The binder covers a mixed surface on UPF0146 protein PF0123 from Pyrococcus furiosus: charged helices, neighboring loops, and strands carrying hydrophobic side chains.

The target sequence: MEALAELIKRKVPNEGLIIEVGVGFYLKVAKKLKEYGFNVVVVDINQEAVKNAIKERIPGFVDDVFNPNLKIYLKARAIYSIRPNPEIMMALLTLAKKVKVPLYIVPLSGDVPPREMKLINYKGISVYVWEP

Our starting antibody Fv: VH: QVQLVQSGAEVKKPGASVKVSCKASGYTFTNYYMHWVRQAPGQGLEWMGRIDPDDGNTKYAPRLQDRVTMTRDTSTSTVYMELSSLRSEDTAVYYCARPGDGSGLAYWGQGTTVTVSS VL: DVVMTQSPLSLPVTLGQPASISCKSSQSLLIALYINVLHWFQQRPGQSPRRLIYKASNRDSGVPDRFSGSGSGTDFTLKISRVEAEDVGVYYCMQSLELPRTFGQGTRLEIK

Predicted complex (target, then binder):
Amino acid sequence: MEALAELIKRKVPNEGLIIEVGVGFYLKVAKKLKEYGFNVVVVDINQEAVKNAIKERIPGFVDDVFNPNLKIYLKARAIYSIRPNPEIMMALLTLAKKVKVPLYIVPLSGDVPPREMKLINYKGISVYVWEP
Amino acid sequence: QVQLVQSGAEVKKPGASVKVSCKASGYTFTNYYMHWVRQAPGQGLEWMGRIDPDDGNTKYAPRLQDRVTMTRDTSTSTVYMELSSLRSEDTAVYYCARPGDGSGLAYWGQGTTVTVSS
Amino acid sequence: DVVMTQSPLSLPVTLGQPASISCKSSQSLLIALYINVLHWFQQRPGQSPRRLIYKASNRDSGVPDRFSGSGSGTDFTLKISRVEAEDVGVYYCMQSLELPRTFGQGTRLEIK
């Protein structure tokens, strides 16, 4: 899964703000992006997931992707999500279009992302990408 | 412990080229961009560019992009900055610097003095 | 390019007295609600720059607590609560919002 961080680094030309939506308790990608020099922020509806990220020195917000606080995404260069369910994938695409920020999704096995997203196979992972 | 160790001082004539090295240790070399910043005598800091040591991708300051080339050697954990067609105003101390938390330049080499004189 | 403007450019200070350095950016450095990508550096005579403060207000490891940073958006301040002899040098702010990275002109702190 750390290959996702590498793909984002290659496609995002500036060391800017990268936001993970639905971070849960899996921080390896966010930590790798932070190592590369990006500003990384995580978002989850679960307060305990956000507390866990903050304990690991990754800023985070409790927020609902279905009714997002758009100010969180101010100056974002990319949004990514790991294993979102289908409803969350649609909400992510709506969000990405509204804030005009590239979106990277690694879906759950067997799930089909929205047709507007294109598949990139990168170092053994399937990443779906939407760019404004 | 992160260390950035640069090559020694250089004296060059106008029109020549200079290549400065920066050897990194104490971290995974390919995980972090490397930036170059220079400082003319008595002057402030000027960002020159940065390289991704993983794939060699570069971004250069527009003022310098026609004359600067940055490269790396992953087998020696070393980045290089080459500046061509040297002028007297290129006389400066040249620093390599690595980002830390929040994209700030947290770690700096000791600097390499380049003097361009006729 | 983001223009960074420091004041004052020269700051003579009596030992033990406070010092304050202003940095203003031509664009807001605020991202994601409350993160300001503004950093402060100290350069002692003959030395490389050393990062003191990152993200406007976070002190780096080993930096004395007499150094503090504050501000948001376009206006930032570095404060030294009680200046010591070892604080002599030039202080720079830098933005990490975009490339090229840009620095303020520097503030020379010297003891009167």

Numbering is sequential along each chain, rather than by an antibody scheme. Binder residues are marked heavy or light; all others belong to the target. Every structure, gain, loss and tie here is a computed estimate, not a measurement.

## Heavy 101 and 103, light 97

Heavy Asp101 forms salt bridges with Lys34 and Arg57, heavy Ser103 hydrogen-bonds to Gly37 and Asn39, and light Leu97 grazes Lys75 and Arg77. Is the predicted effect of heavy Asp101Gly + heavy Ser103Glu + light Leu97Tyr on affinity positive, negative or null?

Strongly negative, so we keep the starting design. The glycine offers only a backbone hydrogen bond to Lys34, the glutamate rests against Phe38 and Asn39, and the tyrosine bonds to Lys75. An unpaired charge at heavy 103 may contribute, but we cannot apportion the blame.

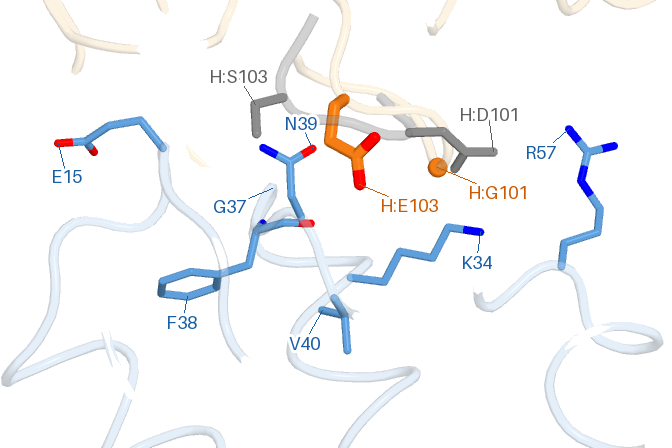
Heavy Ser103Glu + heavy Asp101Gly near Lys34, Asn39 and Arg57, with old side chains gray, new ones orange and target residues blue. In every panel, a dashed line is a polar contact in that particular model; the text follows the consensus of the predictions, so the two can differ.

## Heavy 33 and 103, light 34

Heavy Tyr33 lies against Lys9 and Glu15, heavy Ser103 bonds to Gly37 and Asn39, and light Tyr34 meets Phe61. Any binding penalty from heavy Tyr33Phe + heavy Ser103Pro + light Tyr34Glu?

None; we get a predicted bonus, and this becomes the best design so far. The phenylalanine adds Phe38 to its neighbors, the proline settles against Gly37 and Asn39, and the glutamate still meets Phe61. Better nonpolar fit may help, though no mutation earns individual credit.

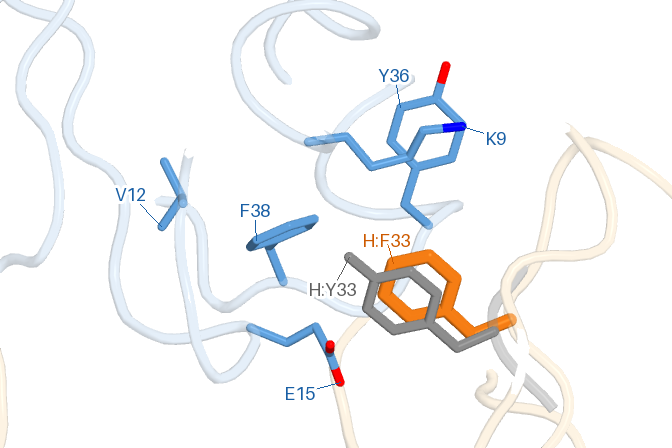
Heavy Tyr33Phe beside Lys9, Glu15 and Phe38.

## Heavy 101 and 102, light 98

Heavy Asp101 now touches Lys34 and pairs with Arg57, heavy Gly102 bonds backbone to backbone with Lys34, and light Glu98 skims Arg77. What is your view: does heavy Asp101Phe + heavy Gly102Asp + light Glu98Tyr make the binder stick better?

No, predicted binding stays roughly level, and we leave these behind. The aspartate loses the glycine's bond, but the phenylalanine makes its own backbone bond to Lys34 and touches Glu35, while the tyrosine bonds to Lys75. Gains and losses may cancel.

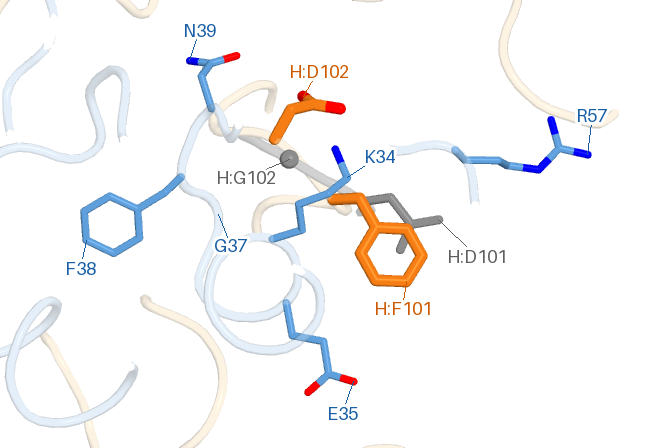
Heavy Asp101Phe + heavy Gly102Asp near Lys34, Glu35 and Arg57.

## A longer acid at heavy 101

Return to heavy Asp101, between Lys34 and Arg57. Should we prioritize heavy Asp101Glu when choosing binders to make?

No particular reason; computed binding is about the same, so aspartate stays. Glutamate keeps the Lys34 contact and drops the Arg57 salt bridge, suggesting that this bridge contributes little.

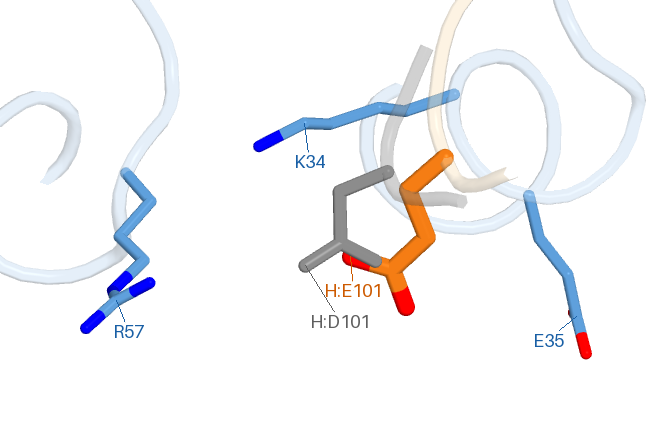
Heavy Asp101Glu with Lys34, Glu35 and Arg57.

## Heavy 35, 50 and 102

Heavy His35 scarcely reaches Glu15, heavy Arg50 forms a salt bridge with it, and heavy Gly102 holds the Lys34 backbone. Is heavy His35Lys + heavy Arg50His + heavy Gly102Ser an upgrade or a downgrade?

A predicted downgrade, which we discard. The lysine takes over the Glu15 bridge, the histidine leans on Asn14, and the serine loses the backbone bond. Merely exchanging bridges may leave nothing to offset that loss.

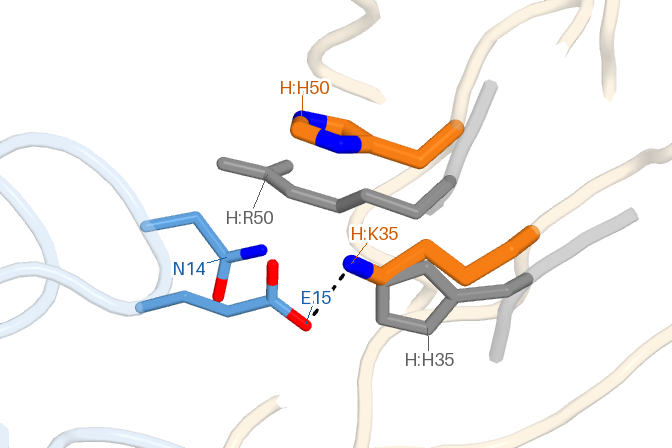
Heavy Arg50His + heavy His35Lys beside Asn14 and Glu15.

## An amide at heavy 52

Heavy Asp52 sits against Lys9 in a salt bridge. Does the heavy Asp52Asn mutant retain less affinity than the best design so far?

Yes, it is predicted to retain less, so we keep aspartate. Asparagine still hydrogen-bonds to Lys9, but the charge pairing goes, as does heavy Asp54's bridge to that lysine. With shape nearly unchanged, charge is the likely difference.

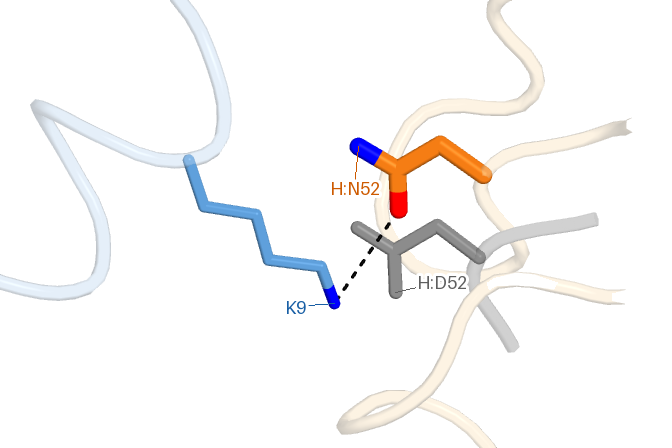
Heavy Asp52Asn next to Lys9.

## An amide at heavy 54

Heavy Asp54 pairs with Lys9 but also lies near the negatively charged Glu6. Is the effect of heavy Asp54Asn positive, negative or null?

Negative for modelled affinity, and the aspartate remains. The binder shifts on the target, leaving asparagine only fleeting contact with Lys9 and Arg10. Attraction to this basic patch apparently outweighs repulsion from Glu6.

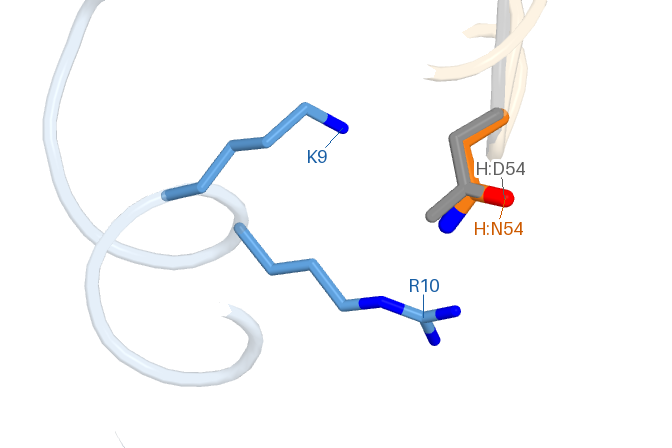
Heavy Asp54Asn near Lys9 and Arg10, with the old binder laid onto the new pose.

## A ring at light 31

Light Ile31 nestles among Leu17, Asn39 and Lys75. Any binding penalty from light Ile31Tyr?

None is predicted, and no bonus either, so isoleucine stays. Tyrosine keeps Leu17 and hydrogen-bonds to Asn39 but gives up Lys75, plausibly an even trade.

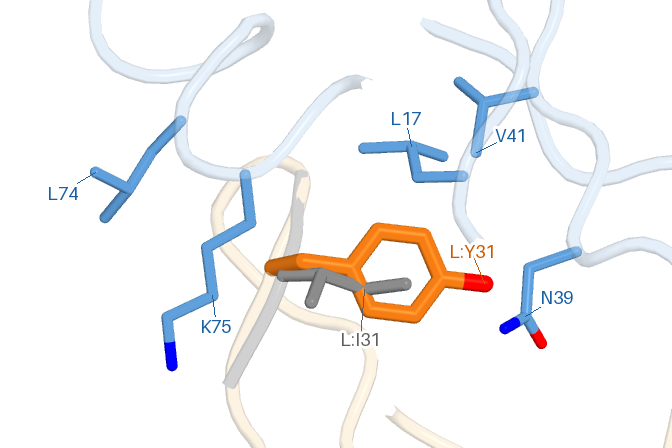
Light Ile31Tyr among Leu17, Asn39 and Lys75.

## A ring at light 28

Light Ser28 hydrogen-bonds through its backbone to Lys75. Would you expect light Ser28Tyr to make the binder stick better?

It makes predicted binding worse, and we keep serine. The tyrosine lies against Leu74, but the Lys75 bond disappears. Accommodating the ring may pull the backbone out of position.

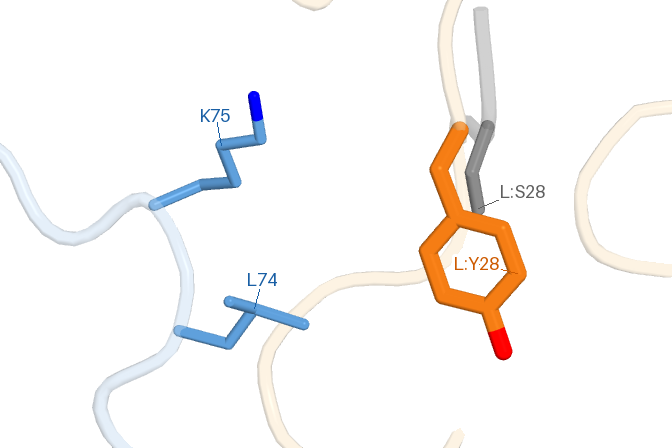
Light Ser28Tyr beside Leu74 and Lys75.

## An acid at heavy 103

Heavy Pro103 rests against Gly37 and Asn39. Should heavy Pro103Glu move up our list of binders to make?

No, move it down; computed binding falls slightly, and proline stays. Glutamate leaves both neighbors and only brushes Lys34. This spot seems to prefer a compact residue to a long, charged one.

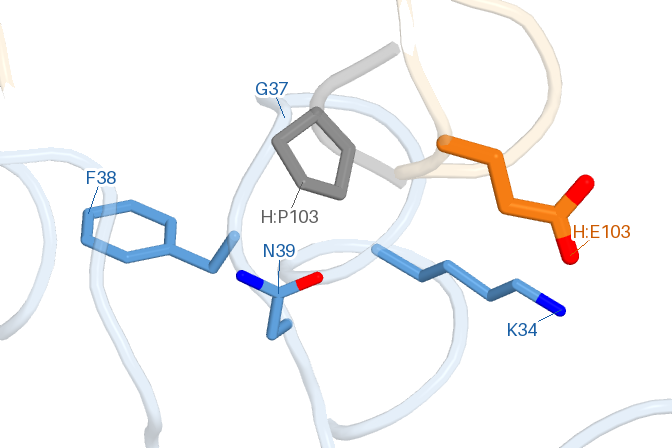
Heavy Pro103Glu near Lys34, Gly37 and Asn39.

## A base at heavy 33

Heavy Phe33 contacts Lys9, Glu15 and Phe38. For binding, is heavy Phe33Lys an upgrade or a downgrade?

A predicted upgrade, and we carry it forward. Lysine lets go of Phe38, still lies along Lys9 and Glu15, and adds a salt bridge to Glu15. Its hydrocarbon stem probably replaces some of the ring's packing, while its charged tip suits the polar surroundings.

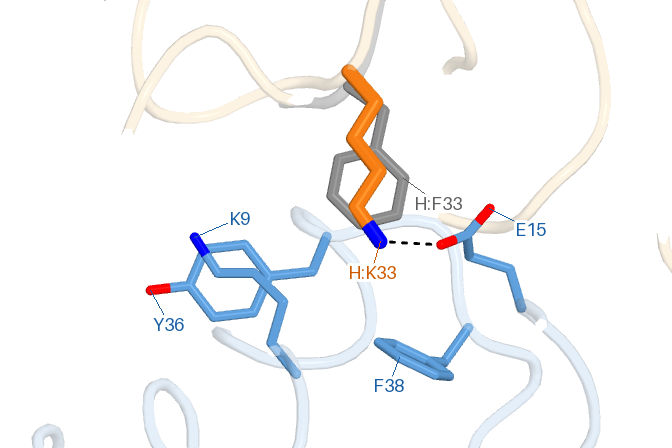
Heavy Phe33Lys with Lys9, Glu15 and Phe38.

## A side chain at heavy 102

Heavy Gly102 still shares a backbone hydrogen bond with Lys34. Does heavy Gly102Leu retain less affinity than the best design so far?

Yes, less by prediction, so we keep glycine. Leucine finds no lasting partner on the target, and neighboring heavy Pro103 loses Asn39. The aspartate and serine mutants also lack the backbone bond, suggesting that it depends on glycine's small size or flexibility, though accompanying mutations may compensate in the aspartate's case.

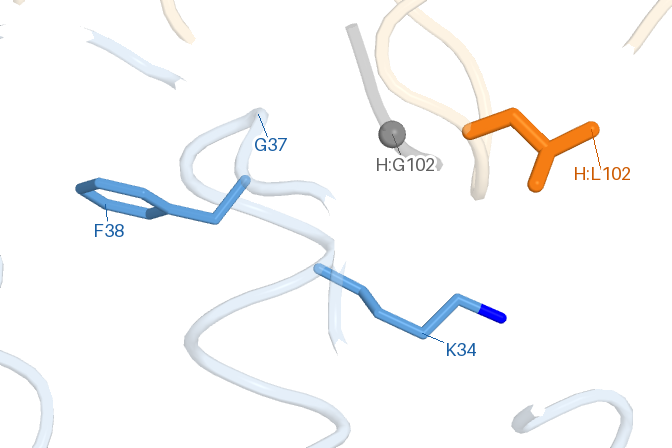
Heavy Gly102Leu near Lys34, Gly37 and Phe38.

## Heavy 31 and 32, light 31

Heavy Asn31 hydrogen-bonds to Lys32, heavy Tyr32 leans on Glu35, and light Ile31 touches Leu17, Asn39 and Lys75. Is the effect of heavy Asn31Asp + heavy Tyr32Asn + light Ile31Val positive, negative or null?

Positive for predicted affinity, and we adopt all three. The aspartate pairs with Lys32 and touches Tyr36, the asparagine bonds to Glu35's backbone, and the valine retains Leu17 and Lys75. Heavy Lys33 and heavy Arg50 lose their Glu15 bridges, while that lysine gains bonds to the backbones of Lys9 and Val12. The rearranged polar network may explain the gain, which we can credit only to the trio.

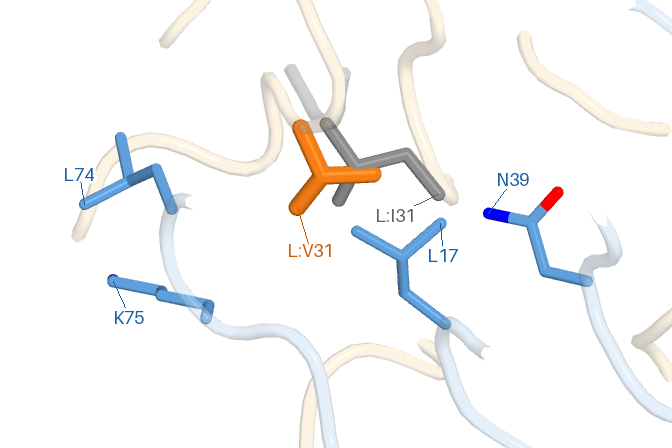
Light Ile31Val among Leu17, Asn39 and Lys75.

## Heavy 31, 32 and 100

Heavy Asp31 engages Lys32 and Tyr36, heavy Asn32 holds Glu35's backbone, and heavy Gly100 skirts Lys34, Glu35 and Gly37. Is heavy Asp31Val + heavy Asn32Trp + heavy Gly100Leu an upgrade or a downgrade?

A large predicted downgrade, which we reject. Valine and tryptophan both press against Glu35, and leucine makes no stable contact. The Lys32 bridge and several bonds to the target's backbone vanish, although the Glu15 bridges return. Hydrophobic bulk is probably a poor substitute for polar partners along this charged helix.

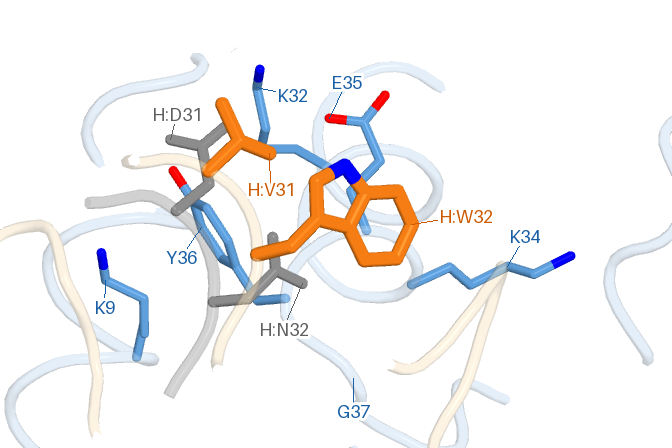
Heavy Asp31Val + heavy Asn32Trp near Lys32, Glu35 and Tyr36.

## What does this target want?

The best design overall carries heavy Asn31Asp + heavy Tyr32Asn + heavy Tyr33Lys + heavy Ser103Pro + light Ile31Val + light Tyr34Glu, and it is predicted to be far better than the start.

Its sequence: VH: QVQLVQSGAEVKKPGASVKVSCKASGYTFTDNKMHWVRQAPGQGLEWMGRIDPDDGNTKYAPRLQDRVTMTRDTSTSTVYMELSSLRSEDTAVYYCARPGDGPGLAYWGQGTTVTVSS VL: DVVMTQSPLSLPVTLGQPASISCKSSQSLLVALEINVLHWFQQRPGQSPRRLIYKASNRDSGVPDRFSGSGSGTDFTLKISRVEAEDVGVYYCMQSLELPRTFGQGTRLEIK

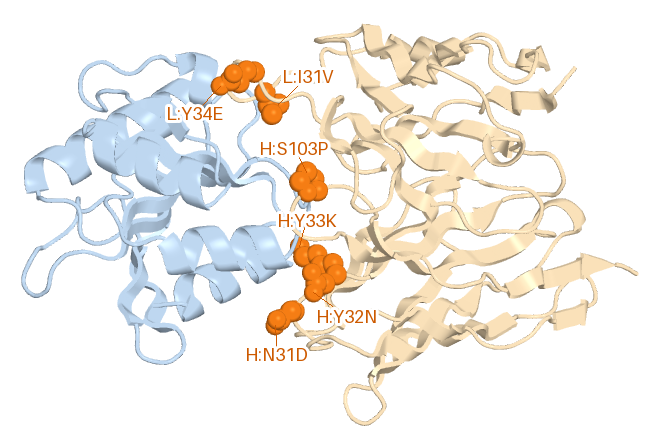
The whole final complex, with the target pale blue, the binder pale orange and side chains that differ from the start as orange spheres.

The predictions favor matched charges on the heavy chain: acids at heavy 52 and 54 facing Lys9 and Arg10, and lysine at heavy 33, within reach of Glu15 and the target's backbone. Aspartate at heavy 31 and asparagine at heavy 32 appear to suit Lys32 and Glu35, though their support comes from combined mutations. Near Lys34 and Asn39, the preference is for glycine at heavy 102 and compact proline at heavy 103.

On the light chain, the predictions favor keeping serine at light 28, while light 31 accepts hydrophobic side chains of several sizes against Leu17. Light Leu33 and light Ile35, both unmutated, cover Phe61 and Pro59. The changes they disfavor are neutralizing the acids beside Lys9, adding bulk at heavy 102 or light 28, placing glutamate at heavy 103, and making heavy 31, 32 and 100 hydrophobic together.